Minibinder substitutions against a corrinoid adenosyltransferase

The target is the corrinoid adenosyltransferase of Candidatus Shapirobacteria.

Target sequence: MSIVTKTGDKGETGVMGKRLSKDDVLLETIGELDELMAVMGIVKLKIKINELIIKNINNDLYKISGLLAGWKVEIDLVSKIKKMEDEIYKKEKKMKLVNRFLKPGDDLDVWLNWARTVCRRAERRMVSLNKVEKIDKNILIFINRLSDYLFILSRRQK

Starting binder: FMRILWEFAGDREVIRRLMGFRLQLAEVDTDDSLSEREKRRRRRAIRRDMRAFIREARERQRQ

All structures and outcomes here are computed predictions, unconfirmed by experiment.

Mutant 1. With Arg12Glu and Arg22Tyr, the binder is predicted to fall far short of the starting design. Both arginines sit on binder helix 2 and form salt bridges, Arg12 with target Asp23 and Glu133, and Arg22 with target Asp34. The mutant cannot be placed reliably, plausibly because both positive charges are gone. The start remains the working design.

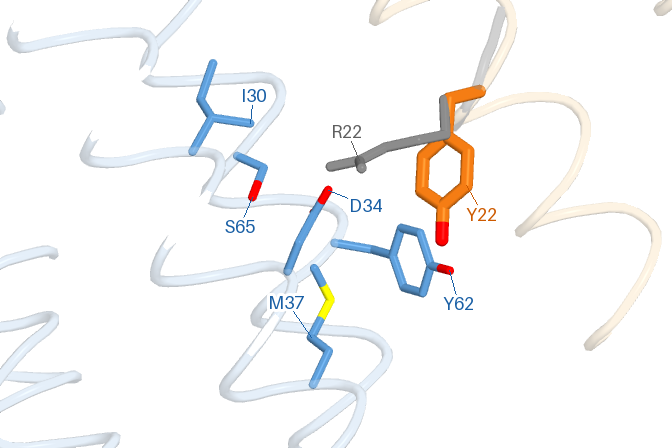
Arg22Tyr laid onto the earlier pose near target Asp34 and Tyr62, with the old side chain gray, the new one orange and target residues blue. These views use one predicted model apiece and draw its polar contacts as dashes; the text counts only contacts that most of the models share.

Mutant 2. Leu5Val with Ala9Val weakens predicted affinity. On binder helix 1, Val5 keeps leucine's contact with target Leu27, while Val9 in the following loop only grazes the target, as alanine does. Binder Met19 loses target Ser65, but these small shifts do not clearly explain the decline.

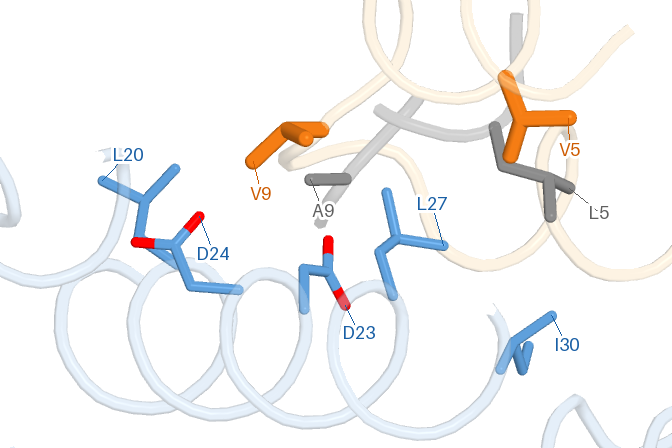
Ala9Val and Leu5Val beside target Leu20, Asp23, Asp24 and Leu27.

Mutant 3. For Arg12Asn with Arg22Trp, the computed change in binding is a large decrease. No dependable binding mode emerges. Neither neutral side chain can replace the arginine salt bridges, which suggests that losing them is costly even without adding a negative charge.

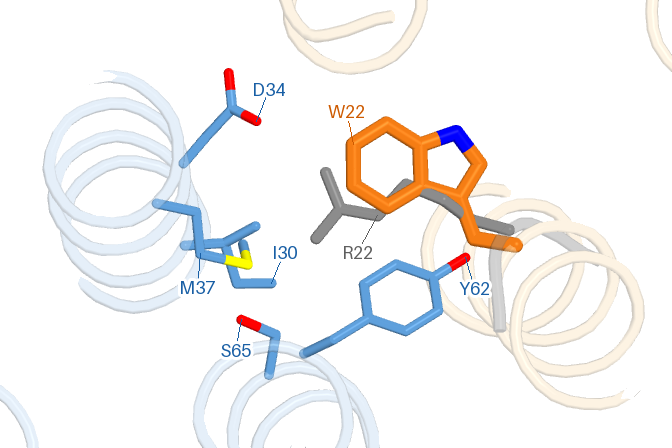
Arg22Trp with target Asp34, Met37 and Tyr62.

Mutant 4. The Leu5Ile, Arg22Leu mutant is expected to bind far worse. Binder Leu5 originally rests on target Leu27, and Arg22 on target Asp34 and Tyr62. Placement becomes uncertain even with Arg12 intact, perhaps because leucine offers the aspartate no partner.

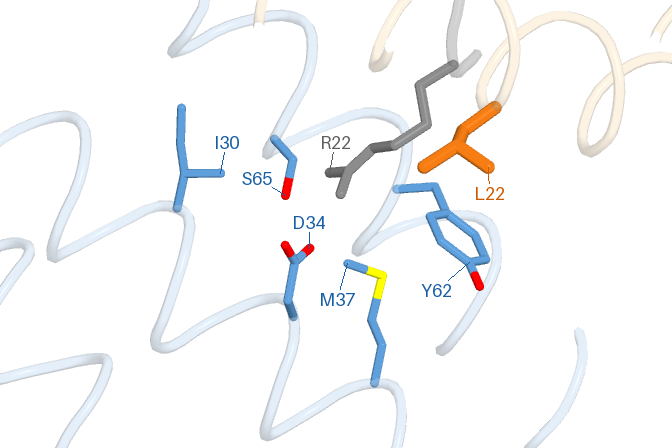
Arg22Leu with target Ile30, Asp34 and Tyr62.

Mutant 5. With Gly10Ser and Arg12Glu, the binder is predicted to greatly underperform the working design. Beforehand, target Asp23 engages both the backbone of binder loop residue Gly10 and the Arg12 side chain. The new contacts cannot be read reliably, though glutamate would probably repel that aspartate.

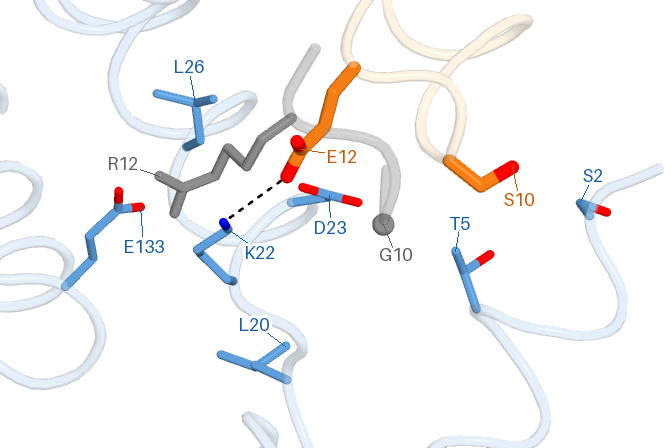
Arg12Glu and Gly10Ser with target Asp23, Leu26 and Glu133.

Mutant 6. Trp6Arg with Ala26Asn improves predicted affinity. On binder helix 1, tryptophan's packing against target Asp24, Leu27 and Glu28 gives way to a salt bridge with Glu28. On helix 2, Asn26 keeps alanine's contact with target Tyr62 and adds a hydrogen bond to target Asn59. Either polar pairing could account for the gain, and both substitutions enter the working design.

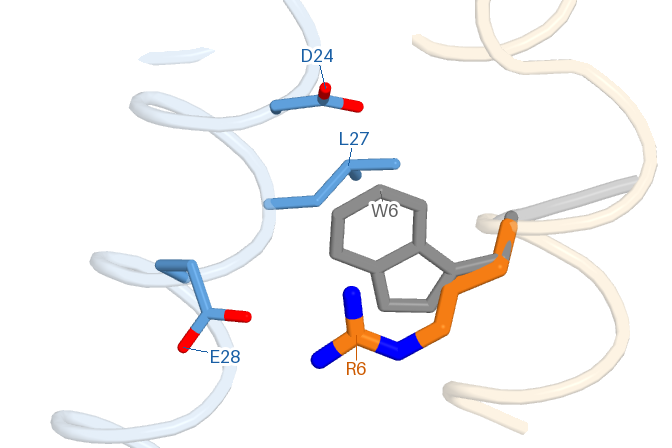
Trp6Arg beside target Asp24, Leu27 and Glu28.

Mutant 7. For Arg22Ile with Asn26Asp, modelled binding shows a large decrease. In the working design, Arg22 pairs with target Asp34 and hydrogen-bonds to target Ser65, while Asn26 bonds to target Asn59. The mutant has no trustworthy pose, possibly because isoleucine can make neither of arginine's polar contacts.

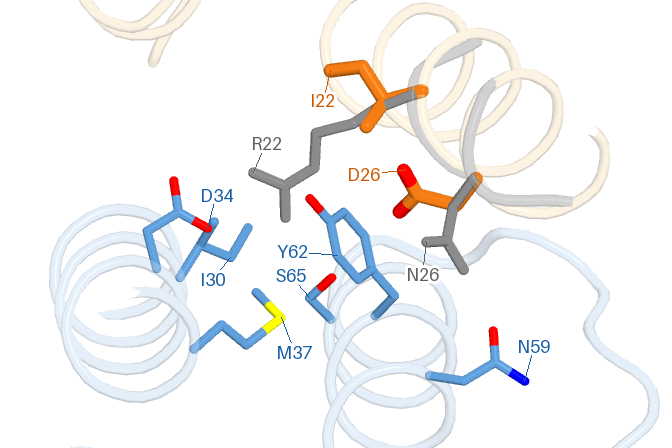
Arg22Ile and Asn26Asp laid onto the earlier pose near target Asp34, Asn59, Tyr62 and Ser65.

Mutant 8. The Ala9Gln, Arg12Glu mutant is predicted to bind far worse. Gln9 reaches further than alanine, hydrogen-bonding to target Asp24 and resting on Leu27. Glu12 trades arginine's two salt bridges for one with target Lys22 and sits near the like charge of Asp23, which probably outweighs the gains. Binder Ile15 also loses target Leu27, and Arg22 its bond to target Ser65.

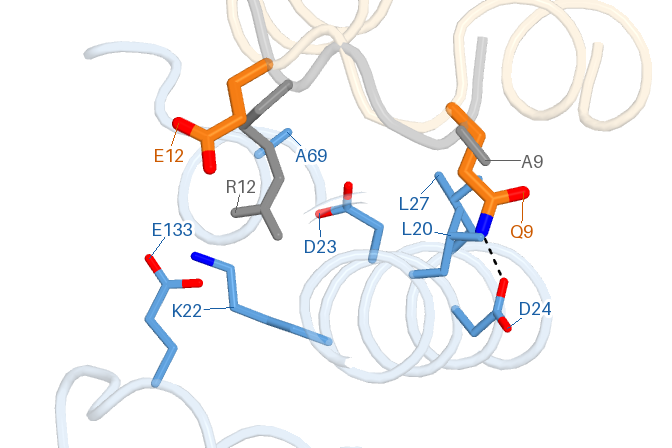
Arg12Glu and Ala9Gln among target Lys22, Asp23, Asp24 and Glu133.

Mutant 9. With Ala9Lys and Arg16Lys, the binder is predicted to outperform the working design. Where alanine hardly reaches, Lys9 lies along target Leu20, Asp23, Asp24 and Leu27 and forms a salt bridge with Asp24. On helix 2, Lys16 keeps arginine's contacts with target Gly70 and Trp71 and adds Ala69. Lysine's long chain and positive tip seem well matched to the mixed surface at position 9, though neither substitution is tested alone. Both carry forward.

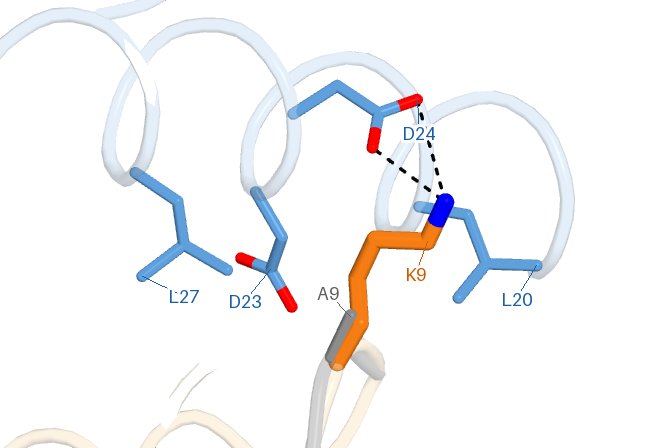
Ala9Lys beside target Leu20, Asp23, Asp24 and Leu27.

Mutant 10. Arg12Leu with Gln63Leu sharply weakens predicted affinity. Leu12 touches target Asp23 but lacks both salt bridges, and binder Met2 and Lys9 lose some packing, although Lys16 and Leu23 gain contacts. The binder's terminal position 63 has no lasting target contact in either form, so position 12 is the likelier cause.

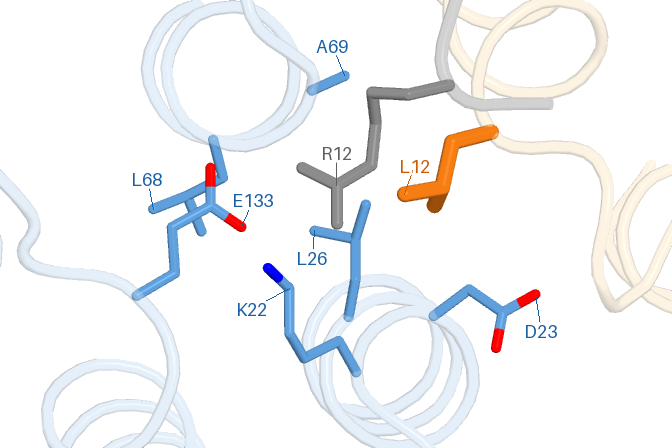
Arg12Leu near target Asp23, Leu26 and Glu133.

Mutant 11. For Leu5Ile with Asp11Glu, the computed change in binding is a decrease. Ile5 still meets target Leu27, and loop residue Glu11 loses aspartate's faint contact with target Asp23. Binder Met2, Lys9 and Lys16 shed some packing while Thr30 gains some, leaving the cause unclear.

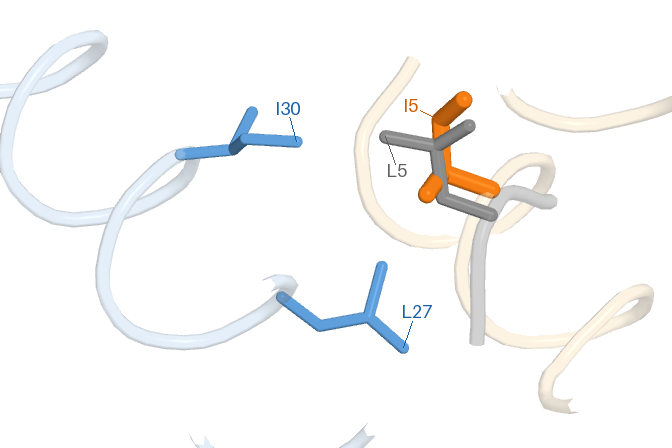
Leu5Ile beside target Leu27 and Ile30.

Mutant 12. The Arg6Ile, Arg12Lys mutant is expected to bind far worse. Binder Arg6 by now lies against target Leu27, which Ile6 only brushes. Lys12 keeps the positive charge yet loses both salt bridges and the contact with target Leu26. This suggests that the site needs arginine's reach and broad guanidinium group as well as its charge.

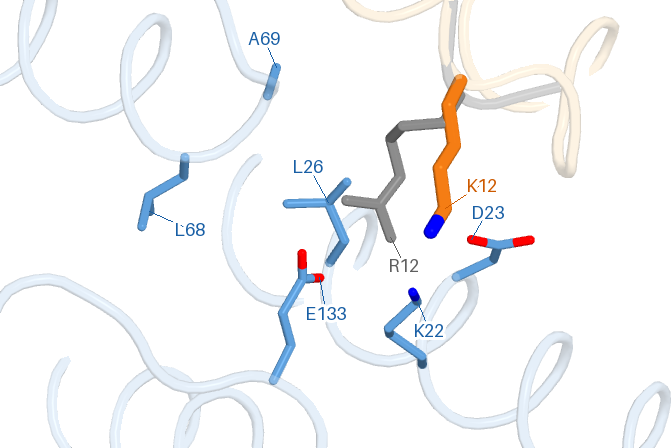
Arg12Lys near target Asp23, Leu26 and Glu133.

Mutant 13. With Arg6Trp and Lys9Asp, the binder is predicted to underperform the working design. Trp6 regains its original packing on target Asp24, Leu27 and Glu28. Asp9, however, replaces lysine's salt bridge with a negative charge beside target Asp23 and Asp24, a likely source of repulsion.

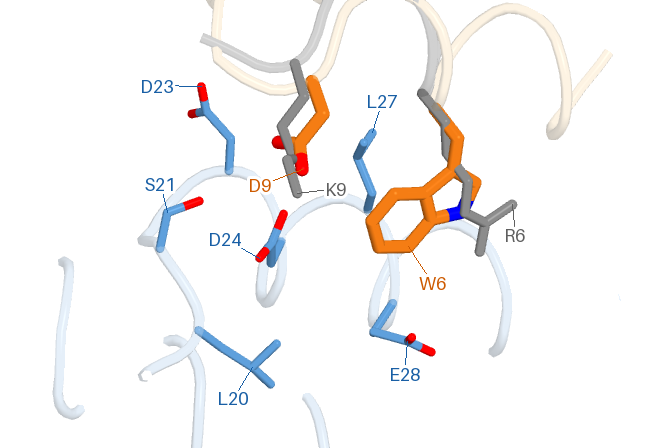
Lys9Asp and Arg6Trp beside target Asp23, Asp24, Leu27 and Glu28.

Mutant 14. Met2His with Arg12Asn greatly weakens modelled affinity. On binder helix 1, Met2 covers target Leu27, Ile30 and Gly31, whereas histidine keeps only Gly31. Asn12 forms no salt bridges and scarcely reaches target Asp23, which also loses its hydrogen bond to binder Gly10. Both substitutions may contribute.

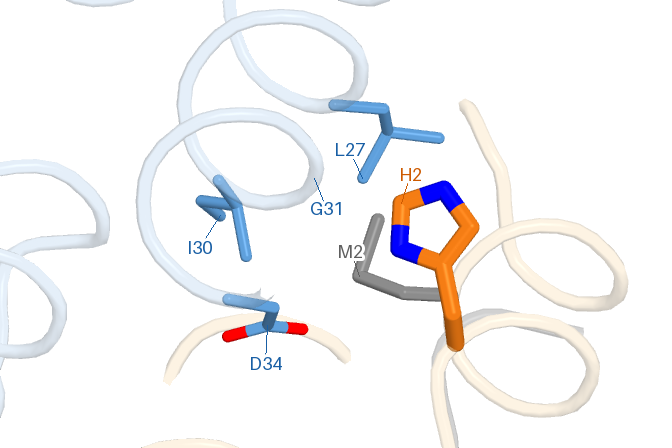
Met2His near target Leu27, Ile30 and Gly31.

Mutant 15. For Leu23Val with Thr30Val, both on binder helix 2, the computed change in binding is an increase. Position 23 exchanges contacts with target Tyr62, Lys63 and Val73 for Trp71. Val30 settles against target Lys55, where threonine only skims Asn59. Compact nonpolar side chains may fit better here, though their separate effects are unknown. Both join the working design.

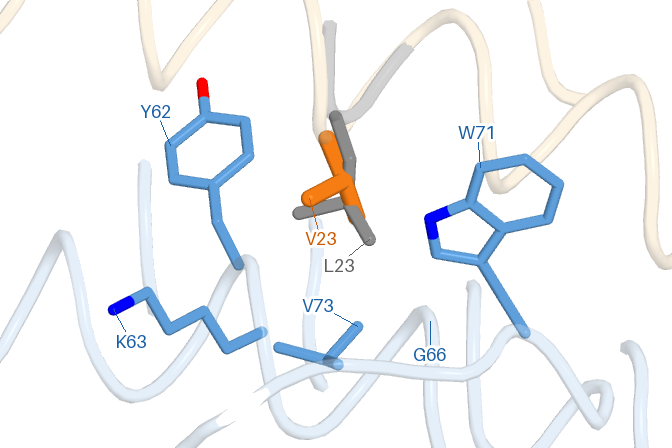
Leu23Val among target Tyr62, Lys63, Trp71 and Val73.

Mutant 16. The Met19Glu, Asn26Lys mutant is predicted to bind worse. On binder helix 2, Met19 lies across target Ile30, Ser65, Gly66 and Ala69. Glutamate hydrogen-bonds to Ser65 but loses Gly66, and its charge may be unwelcome on this largely nonpolar patch. Lys26 touches target Asn59 without asparagine's hydrogen bond. Binder Arg22 also loses target Tyr62, while Gln24 gains target Trp71.

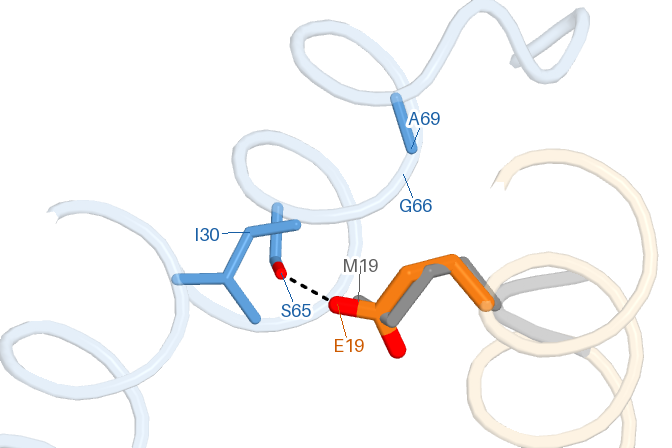
Met19Glu among target Ile30, Ser65, Gly66 and Ala69.

The best design overall is mutant 15, which carries Trp6Arg, Ala9Lys, Arg16Lys, Leu23Val, Ala26Asn and Thr30Val. It is predicted to bind far better than the start, with a confidently modelled interface.

Final binder: FMRILREFKGDREVIKRLMGFRVQLNEVDVDDSLSEREKRRRRRAIRRDMRAFIREARERQRQ

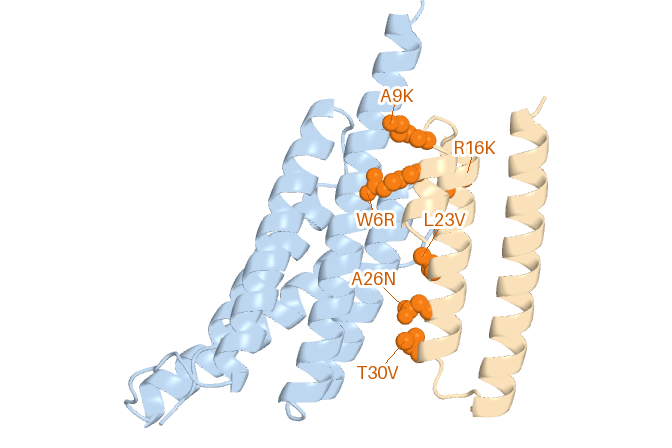
The whole final complex, with the target pale blue, the binder pale orange and side chains that differ from the start as orange spheres.

The predictions favor positive side chains facing this target's acidic residues: binder Arg12 at target Asp23 and Glu133, Arg22 at target Asp34, and Lys9 at target Asp24. Every mutant lacking either arginine fares far worse, even with lysine at position 12, although each carries two substitutions.

Around these charges, the favored binder lays nonpolar Met2, Leu5 and Ile15 over target Leu27, and Met19 against target Ile30 and Ala69. Binder Lys16 and Val23 meet target Trp71, Asn26 hydrogen-bonds to target Asn59, and Val30 and Asp32 engage target Lys55 through packing and a salt bridge, respectively. Binder Arg6 makes no firm contact in the final model. The predictions argue against replacing Arg12 or Arg22, placing acids at binder positions 9, 12 or 19 and, more tentatively, using a beta-branched residue at position 5.